A nanobody against a winged helix-turn-helix regulator from Streptomyces

The target was a winged helix-turn-helix transcriptional regulator from Streptomyces, possibly a single domain of it, and the binder was a nanobody. All structures and binding changes described here came from computation, and none was measured.

Target sequence: MAVLVLGELGRNGTSRFGQLRQALAGVSEKMLTQTLRTLERDGLVSRTVYPEVPPHVEYELTALARRYGNR

Starting nanobody, numbered sequentially along the chain: QVQLVESGGGLVQAEGSLRLSCLVSGDISNVLVIGWYRQAPGKQREFVARILFGTYIDYADSVRGRFTISKDNSKKTLYLQMGSLQPEDTAVYYCRLLAFGEYWGQGTQVTVSS

Predicted structure:
Amino acid sequence: MAVLVLGELGRNGTSRFGQLRQALAGVSEKMLTQTLRTLERDGLVSRTVYPEVPPHVEYELTALARRYGNR
Amino acid sequence: QVQLVESGGGLVQAEGSLRLSCLVSGDISNVLVIGWYRQAPGKQREFVARILFGTYIDYADSVRGRFTISKDNSKKTLYLQMGSLQPEDTAVYYCRLLAFGEYWGQGTQVTVSS
Repeated sequence: MAVLVLGELGRNGTSRFGQLRQALAGVSEKMLTQTLRTLERDGLVSRTVYPEVPPHVEYELTALARRYGNR
Repeated sequence: QVQLVESGGGLVQAEGSLRLSCLVSGDISNVLVIGWYRQAPGKQREFVARILFGTYIDYADSVRGRFTISKDNSKKTLYLQMGSLQPEDTAVYYCRLLAFGEYWGQGTQVTVSS
């Protein structure tokens, strides 16, 4: 799961949760949520909350993941 | 699947040294992170050291300069060389691997006596 999420972010760039879930067929919401939290804790994914009404959340690779993740 | 087996824990005096090993077995492709975590009694599990993408090394501030993470790819073994050990380093130490899934070892106890 983690490798697939990183790959998707590498291909498509900044993405919302729904975009990631749609791209990763067969992935439950719970599994994707947990994977994104794990990747954030490991410094591989950055999570940004935009304080709009309604608010939205975006995910992207960190500079570390881009530099060392090699494509 | 991936299996992780830690070894090398034990009782050591303060200011002593200990080397932990983690033997990795199974199908390993696209390893993103491999590293060490620890859990002291009554505390949450905390990050100790990790290798990201096989090359980038990161340490928790509490162990930087005292602990060294390394690996031997030919032996499929991850190491944690622990020096200048203090009683606060007493914990169960876990090997962790992140790839397609997240894998944890059983843990090895490290006890540092004053």

The starting design met a largely helical surface with all three CDR loops. In CDR1, L32 rested on target A2, V3 and L6, and V33 on target D42. In CDR2, R50 formed a salt bridge with target D42 and a hydrogen bond to the backbone of target R41. L52 touched target L44, F53 lay against target L6, L44, A65, Y68 and G69, and Y56 covered target L64 and Y68. In CDR3, R96 also paired with target D42, while L98 met target A2 and T38. A99 and F100 made backbone-to-backbone hydrogen bonds with target V3 and M1, respectively, and F100 leaned on target L4. Each design was made from the best so far, the incumbent, and compared with it. All changes were in the nanobody.

L98->M in CDR3 was predicted to weaken binding greatly. Leucine had fitted against target A2 and T38, but the variant could not be placed reliably. Methionine's longer, more flexible chain may have filled that space less well.

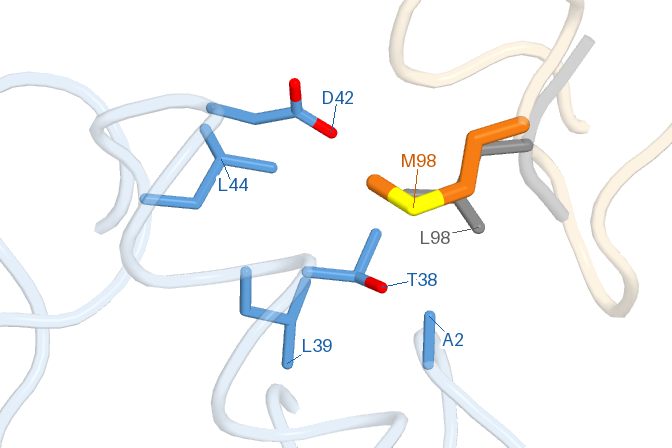
L98->M near target A2, T38 and D42, with the old side chain gray, the new one orange and target residues blue. These views use one predicted model apiece and draw its polar contacts as dashes; only those that persist from model to model count as bonds in the text.

With L98->W, predicted affinity fell sharply. No dependable arrangement emerged to show new contacts, though an indole ring was plausibly too bulky for leucine's place beside target A2 and T38.

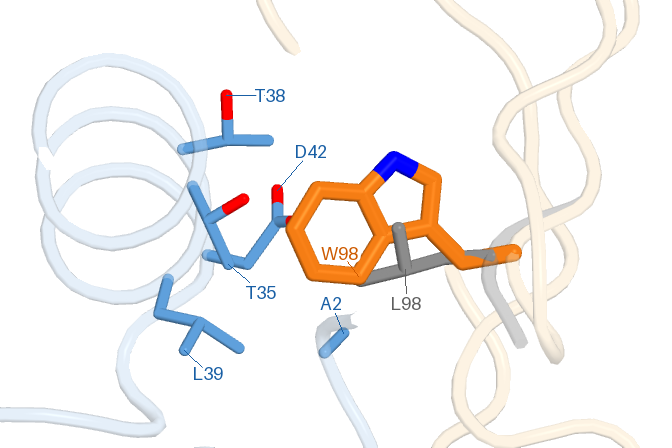
L98->W with target A2, T35, T38, L39 and D42.

R50->I in CDR2 was computed to be highly unfavorable. The variant's position was uncertain, but an isoleucine side chain could supply neither arginine's salt bridge to target D42 nor its hydrogen bond to the target backbone. This spot probably called for a long, polar residue.

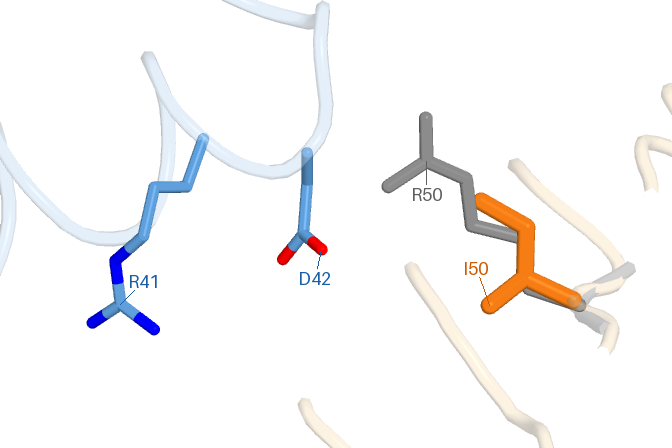
R50->I, laid onto the earlier design's pose, with target R41 and D42.

F100->I in CDR3 was predicted to impair binding, and the complex was poorly defined. The backbone bond to target M1 required no particular side chain, so the likelier cost was the loss of the flat ring against target L4.

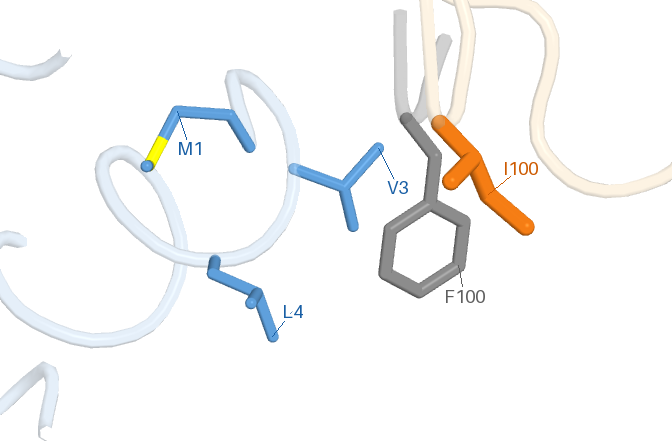
F100->I with target M1, V3 and L4.

The design carrying Y56->W in CDR2 was predicted to bind much worse. Tyrosine had lain on target L64 and Y68, whereas the variant found no convincing placement. The wider, rigid ring system may have been hard to accommodate.

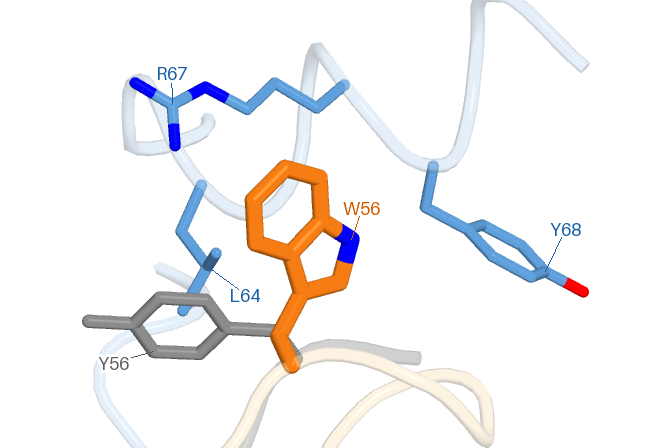
Y56->W with target L64, R67 and Y68.

Predicted affinity decreased with F100->L. As with isoleucine, the binding geometry remained unresolved, suggesting that hydrophobicity alone could not replace the ring beside target L4.

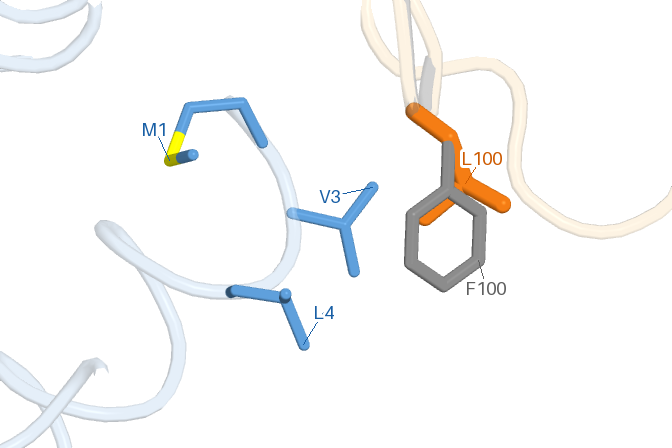
F100->L with target M1, V3 and L4.

F100->Y was predicted to strengthen binding. Tyrosine kept the backbone bond to target M1 and the contact with L4, and it also reached V3. Its hydroxyl made no evident hydrogen bond to the target, so the gain may have come from broader coverage by the ring. This design became the incumbent.

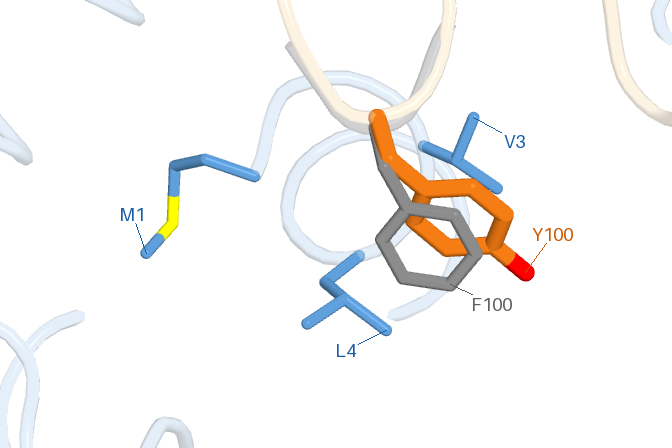
F100->Y with target M1, V3 and L4.

L98->V was computed to be unfavorable. Valine still touched target T38 but no longer reached A2, consistent with a side chain too short for the site.

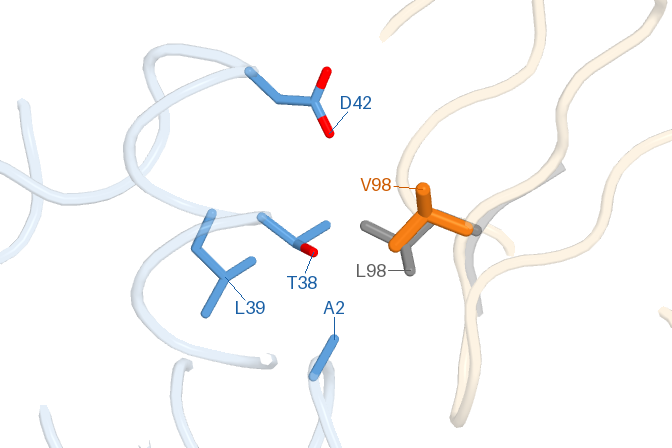
L98->V with target A2, T38, L39 and D42.

L98->I brought a large decrease in predicted affinity, with no trustworthy model of the complex. Since isoleucine matches leucine in size but branches nearer the backbone, the fit beside target A2 and T38 apparently depended on shape as well as volume.

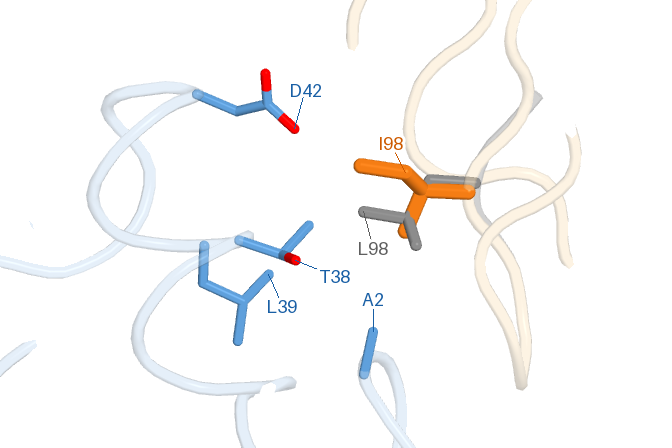
L98->I with target A2, T38, L39 and D42.

F53->G in CDR2 left predicted binding essentially unchanged. The ring had spanned target L6, L44, L64, A65, Y68 and G69, while glycine only grazed Y68. Neighbors may have compensated, as nanobody L32 reached target G69 and L52 reached target Y68. R50 also traded its salt bridge and packing with target D42 for a hydrogen bond to that residue's backbone. The incumbent stayed.

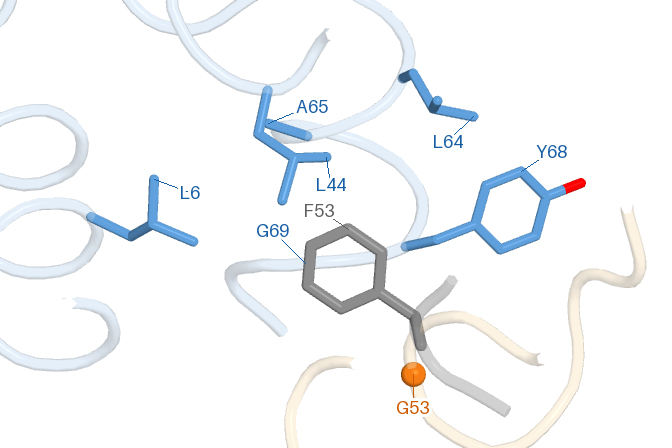
F53->G with target L6, L44, L64, A65, Y68 and G69.

L32->I in CDR1 was predicted to improve binding. Isoleucine touched the same target residues, A2, V3 and L6, but nanobody Y100 gained a backbone hydrogen bond with target A2. R50 again gave up its salt bridge and packing with target D42 in favor of a bond to its backbone. The altered branching may have seated the nanobody better against the target's N-terminus, and the change was carried forward.

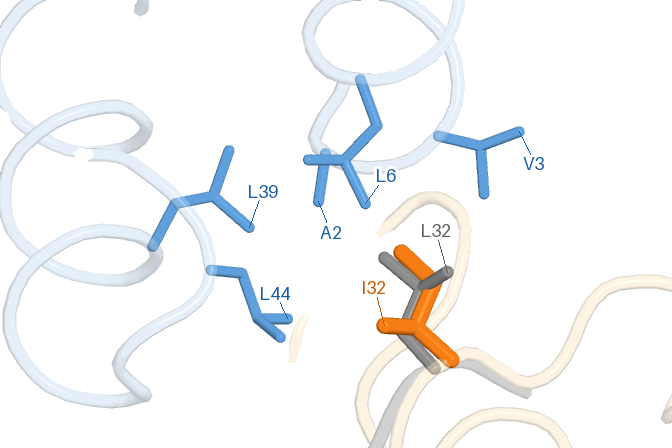
L32->I with target A2, V3, L6, L39 and L44.

Predicted affinity increased with A99->S in CDR3. Serine made the same backbone bond to target V3 as alanine and nothing new, so the contacts did not explain the gain. S99 joined I32 and Y100 in the incumbent.

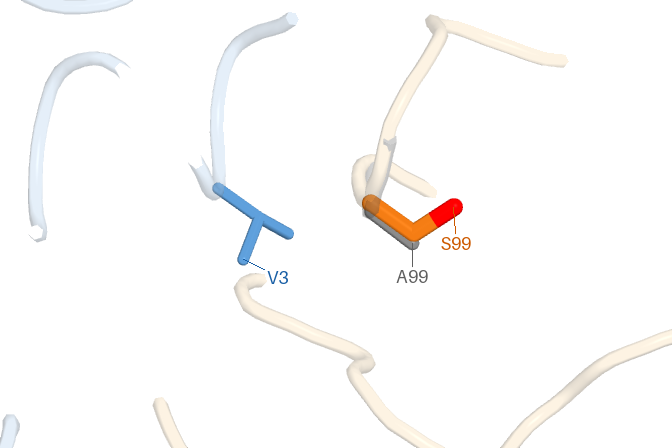
A99->S with target V3.

Together, L52->V and Y100->D were predicted to impair binding severely. Valine kept leucine's contact with target L64 but lost L44. Aspartate retained the backbone bond to target M1 but abandoned V3 and L4, nonpolar neighbors ill suited to a charge. Nanobody S99 also lost its bond to target V3 and F53 its contact with target A65, although R50 regained its salt bridge. The cost could not be divided between the two changes.

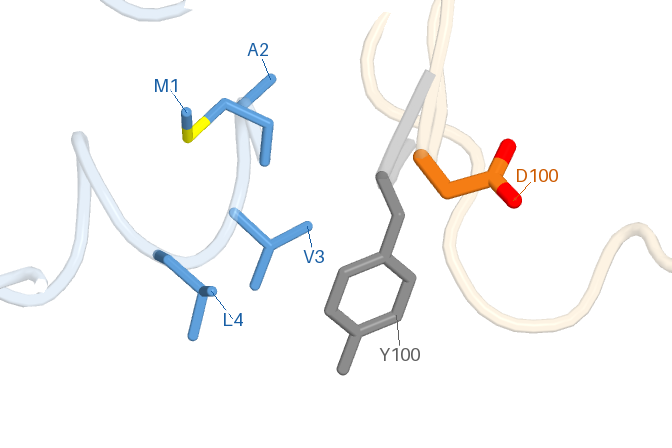
Y100->D with target M1, A2, V3 and L4.

F53->I was predicted to weaken binding greatly. Isoleucine kept target L44 and Y68 and picked up L64, but lost L6, A65 and G69. Around target D42, nanobody V33 made contact and R50 reverted from the backbone bond to packing and a salt bridge. Because glycine had been tolerated, loss of the ring alone was an insufficient explanation. A branched side chain may have obstructed the adjustment that glycine allowed.

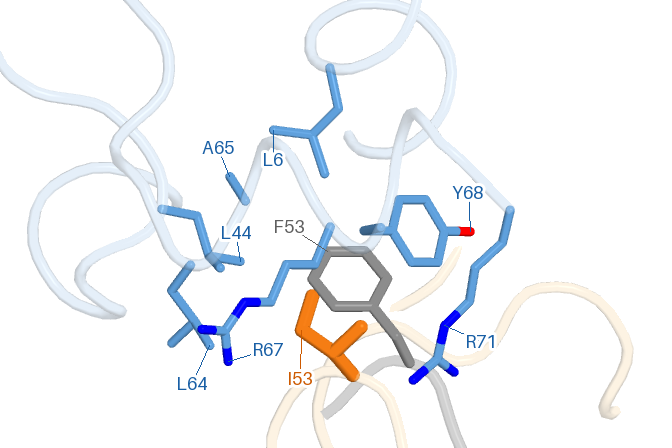
F53->I with target L6, L44, L64, A65, Y68 and G69's neighbor R71.

The pair V33->I and Y56->R was computed to be favorable. Valine had by then only brushed target D42 and L44, whereas the larger isoleucine rested on D42. Arginine lay on target L64 and Y68 as tyrosine had, plausibly using its long chain and flat guanidinium group. Nanobody F53 lost target L44 and A65, and L98 lost target T38. Neither change could be credited alone, and both entered the incumbent.

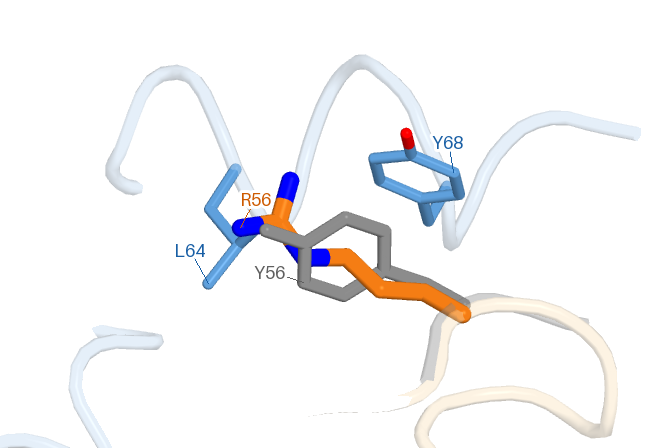
Y56->R with target L64 and Y68.

With L52->S in CDR2, the nanobody was predicted to bind worse. Leucine had bridged target L44 and L64, while the small, polar serine made no lasting contact, probably leaving that hydrophobic patch poorly covered. Nanobody F53 recovered target L44 and A65 but lost L6.

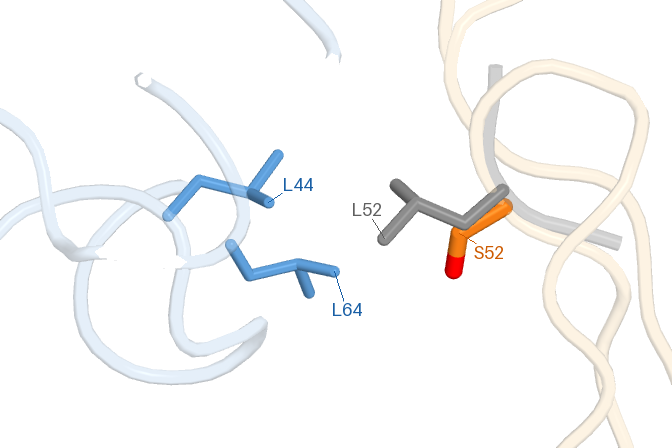
L52->S with target L44 and L64.

Combining F53->H with R56->W lowered predicted affinity steeply. Histidine kept target Y68 and G69 and hydrogen-bonded to the Y68 backbone, but lost L6. Tryptophan touched target L64 and Y68, as arginine had. Its earlier poor showing at this position made it a suspect, but the two effects were not separated.

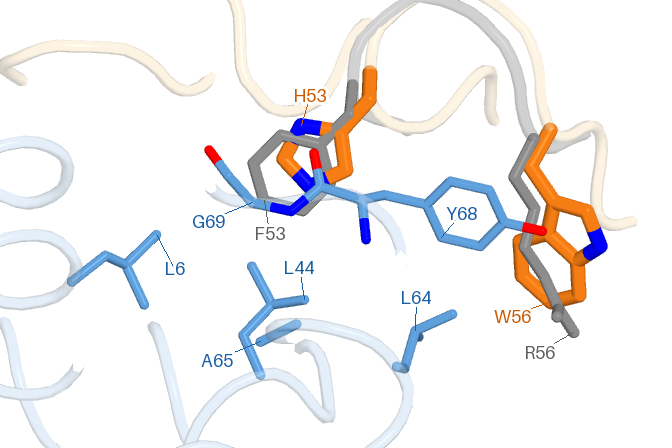
F53->H and R56->W with target L6, L44, L64, A65, Y68 and G69.

The best design overall carried L32->I, V33->I, Y56->R, A99->S and F100->Y. It was predicted to bind far better than the starting nanobody, with a confidently modelled interface.

Final sequence: QVQLVESGGGLVQAEGSLRLSCLVSGDISNVIIIGWYRQAPGKQREFVARILFGTRIDYADSVRGRFTISKDNSKKTLYLQMGSLQPEDTAVYYCRLLSYGEYWGQGTQVTVSS

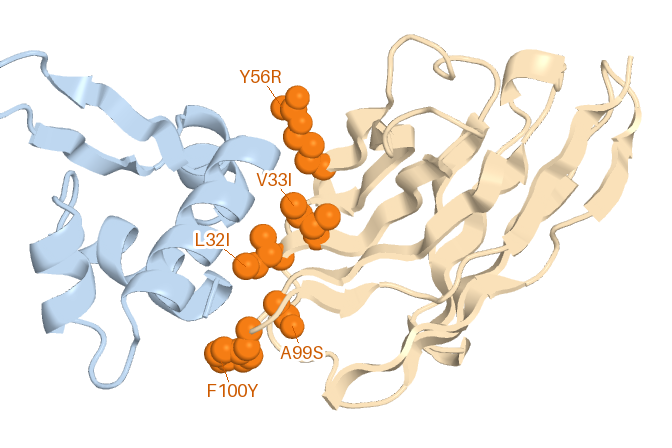
The final complex, with the target pale blue, the nanobody pale orange and the side chains that differ from the start as orange spheres.

For this target, the predictions favored a close fit to the N-terminal residues. Nanobody positions 99 and 100 held the backbone of target M1 to V3, with serine preferred at 99 and an aromatic ring, best tyrosine, at 100 over target V3 and L4. Isoleucine at 32 covered target A2, V3 and L6, with N30 also touching V3. Position 98, beside target A2, favored leucine over every shorter, longer, bulkier or differently branched residue tried.

At target D42, the predictions favored keeping nanobody R50, whose backbone hydrogen bond could apparently stand in for its salt bridge. R96, never varied, supplied the charge pairing. Toward target L44, L64 and Y68, they favored leucine at 52 and arginine at 56, the latter tested only together with isoleucine at 33. Position 53 accepted phenylalanine or glycine about equally. The predictions argued against isoleucine at 50 or 53, serine at 52, tryptophan at 56 and aliphatic residues at 100, and less certainly against aspartate at 100, valine at 52 and histidine at 53, each seen only in combination.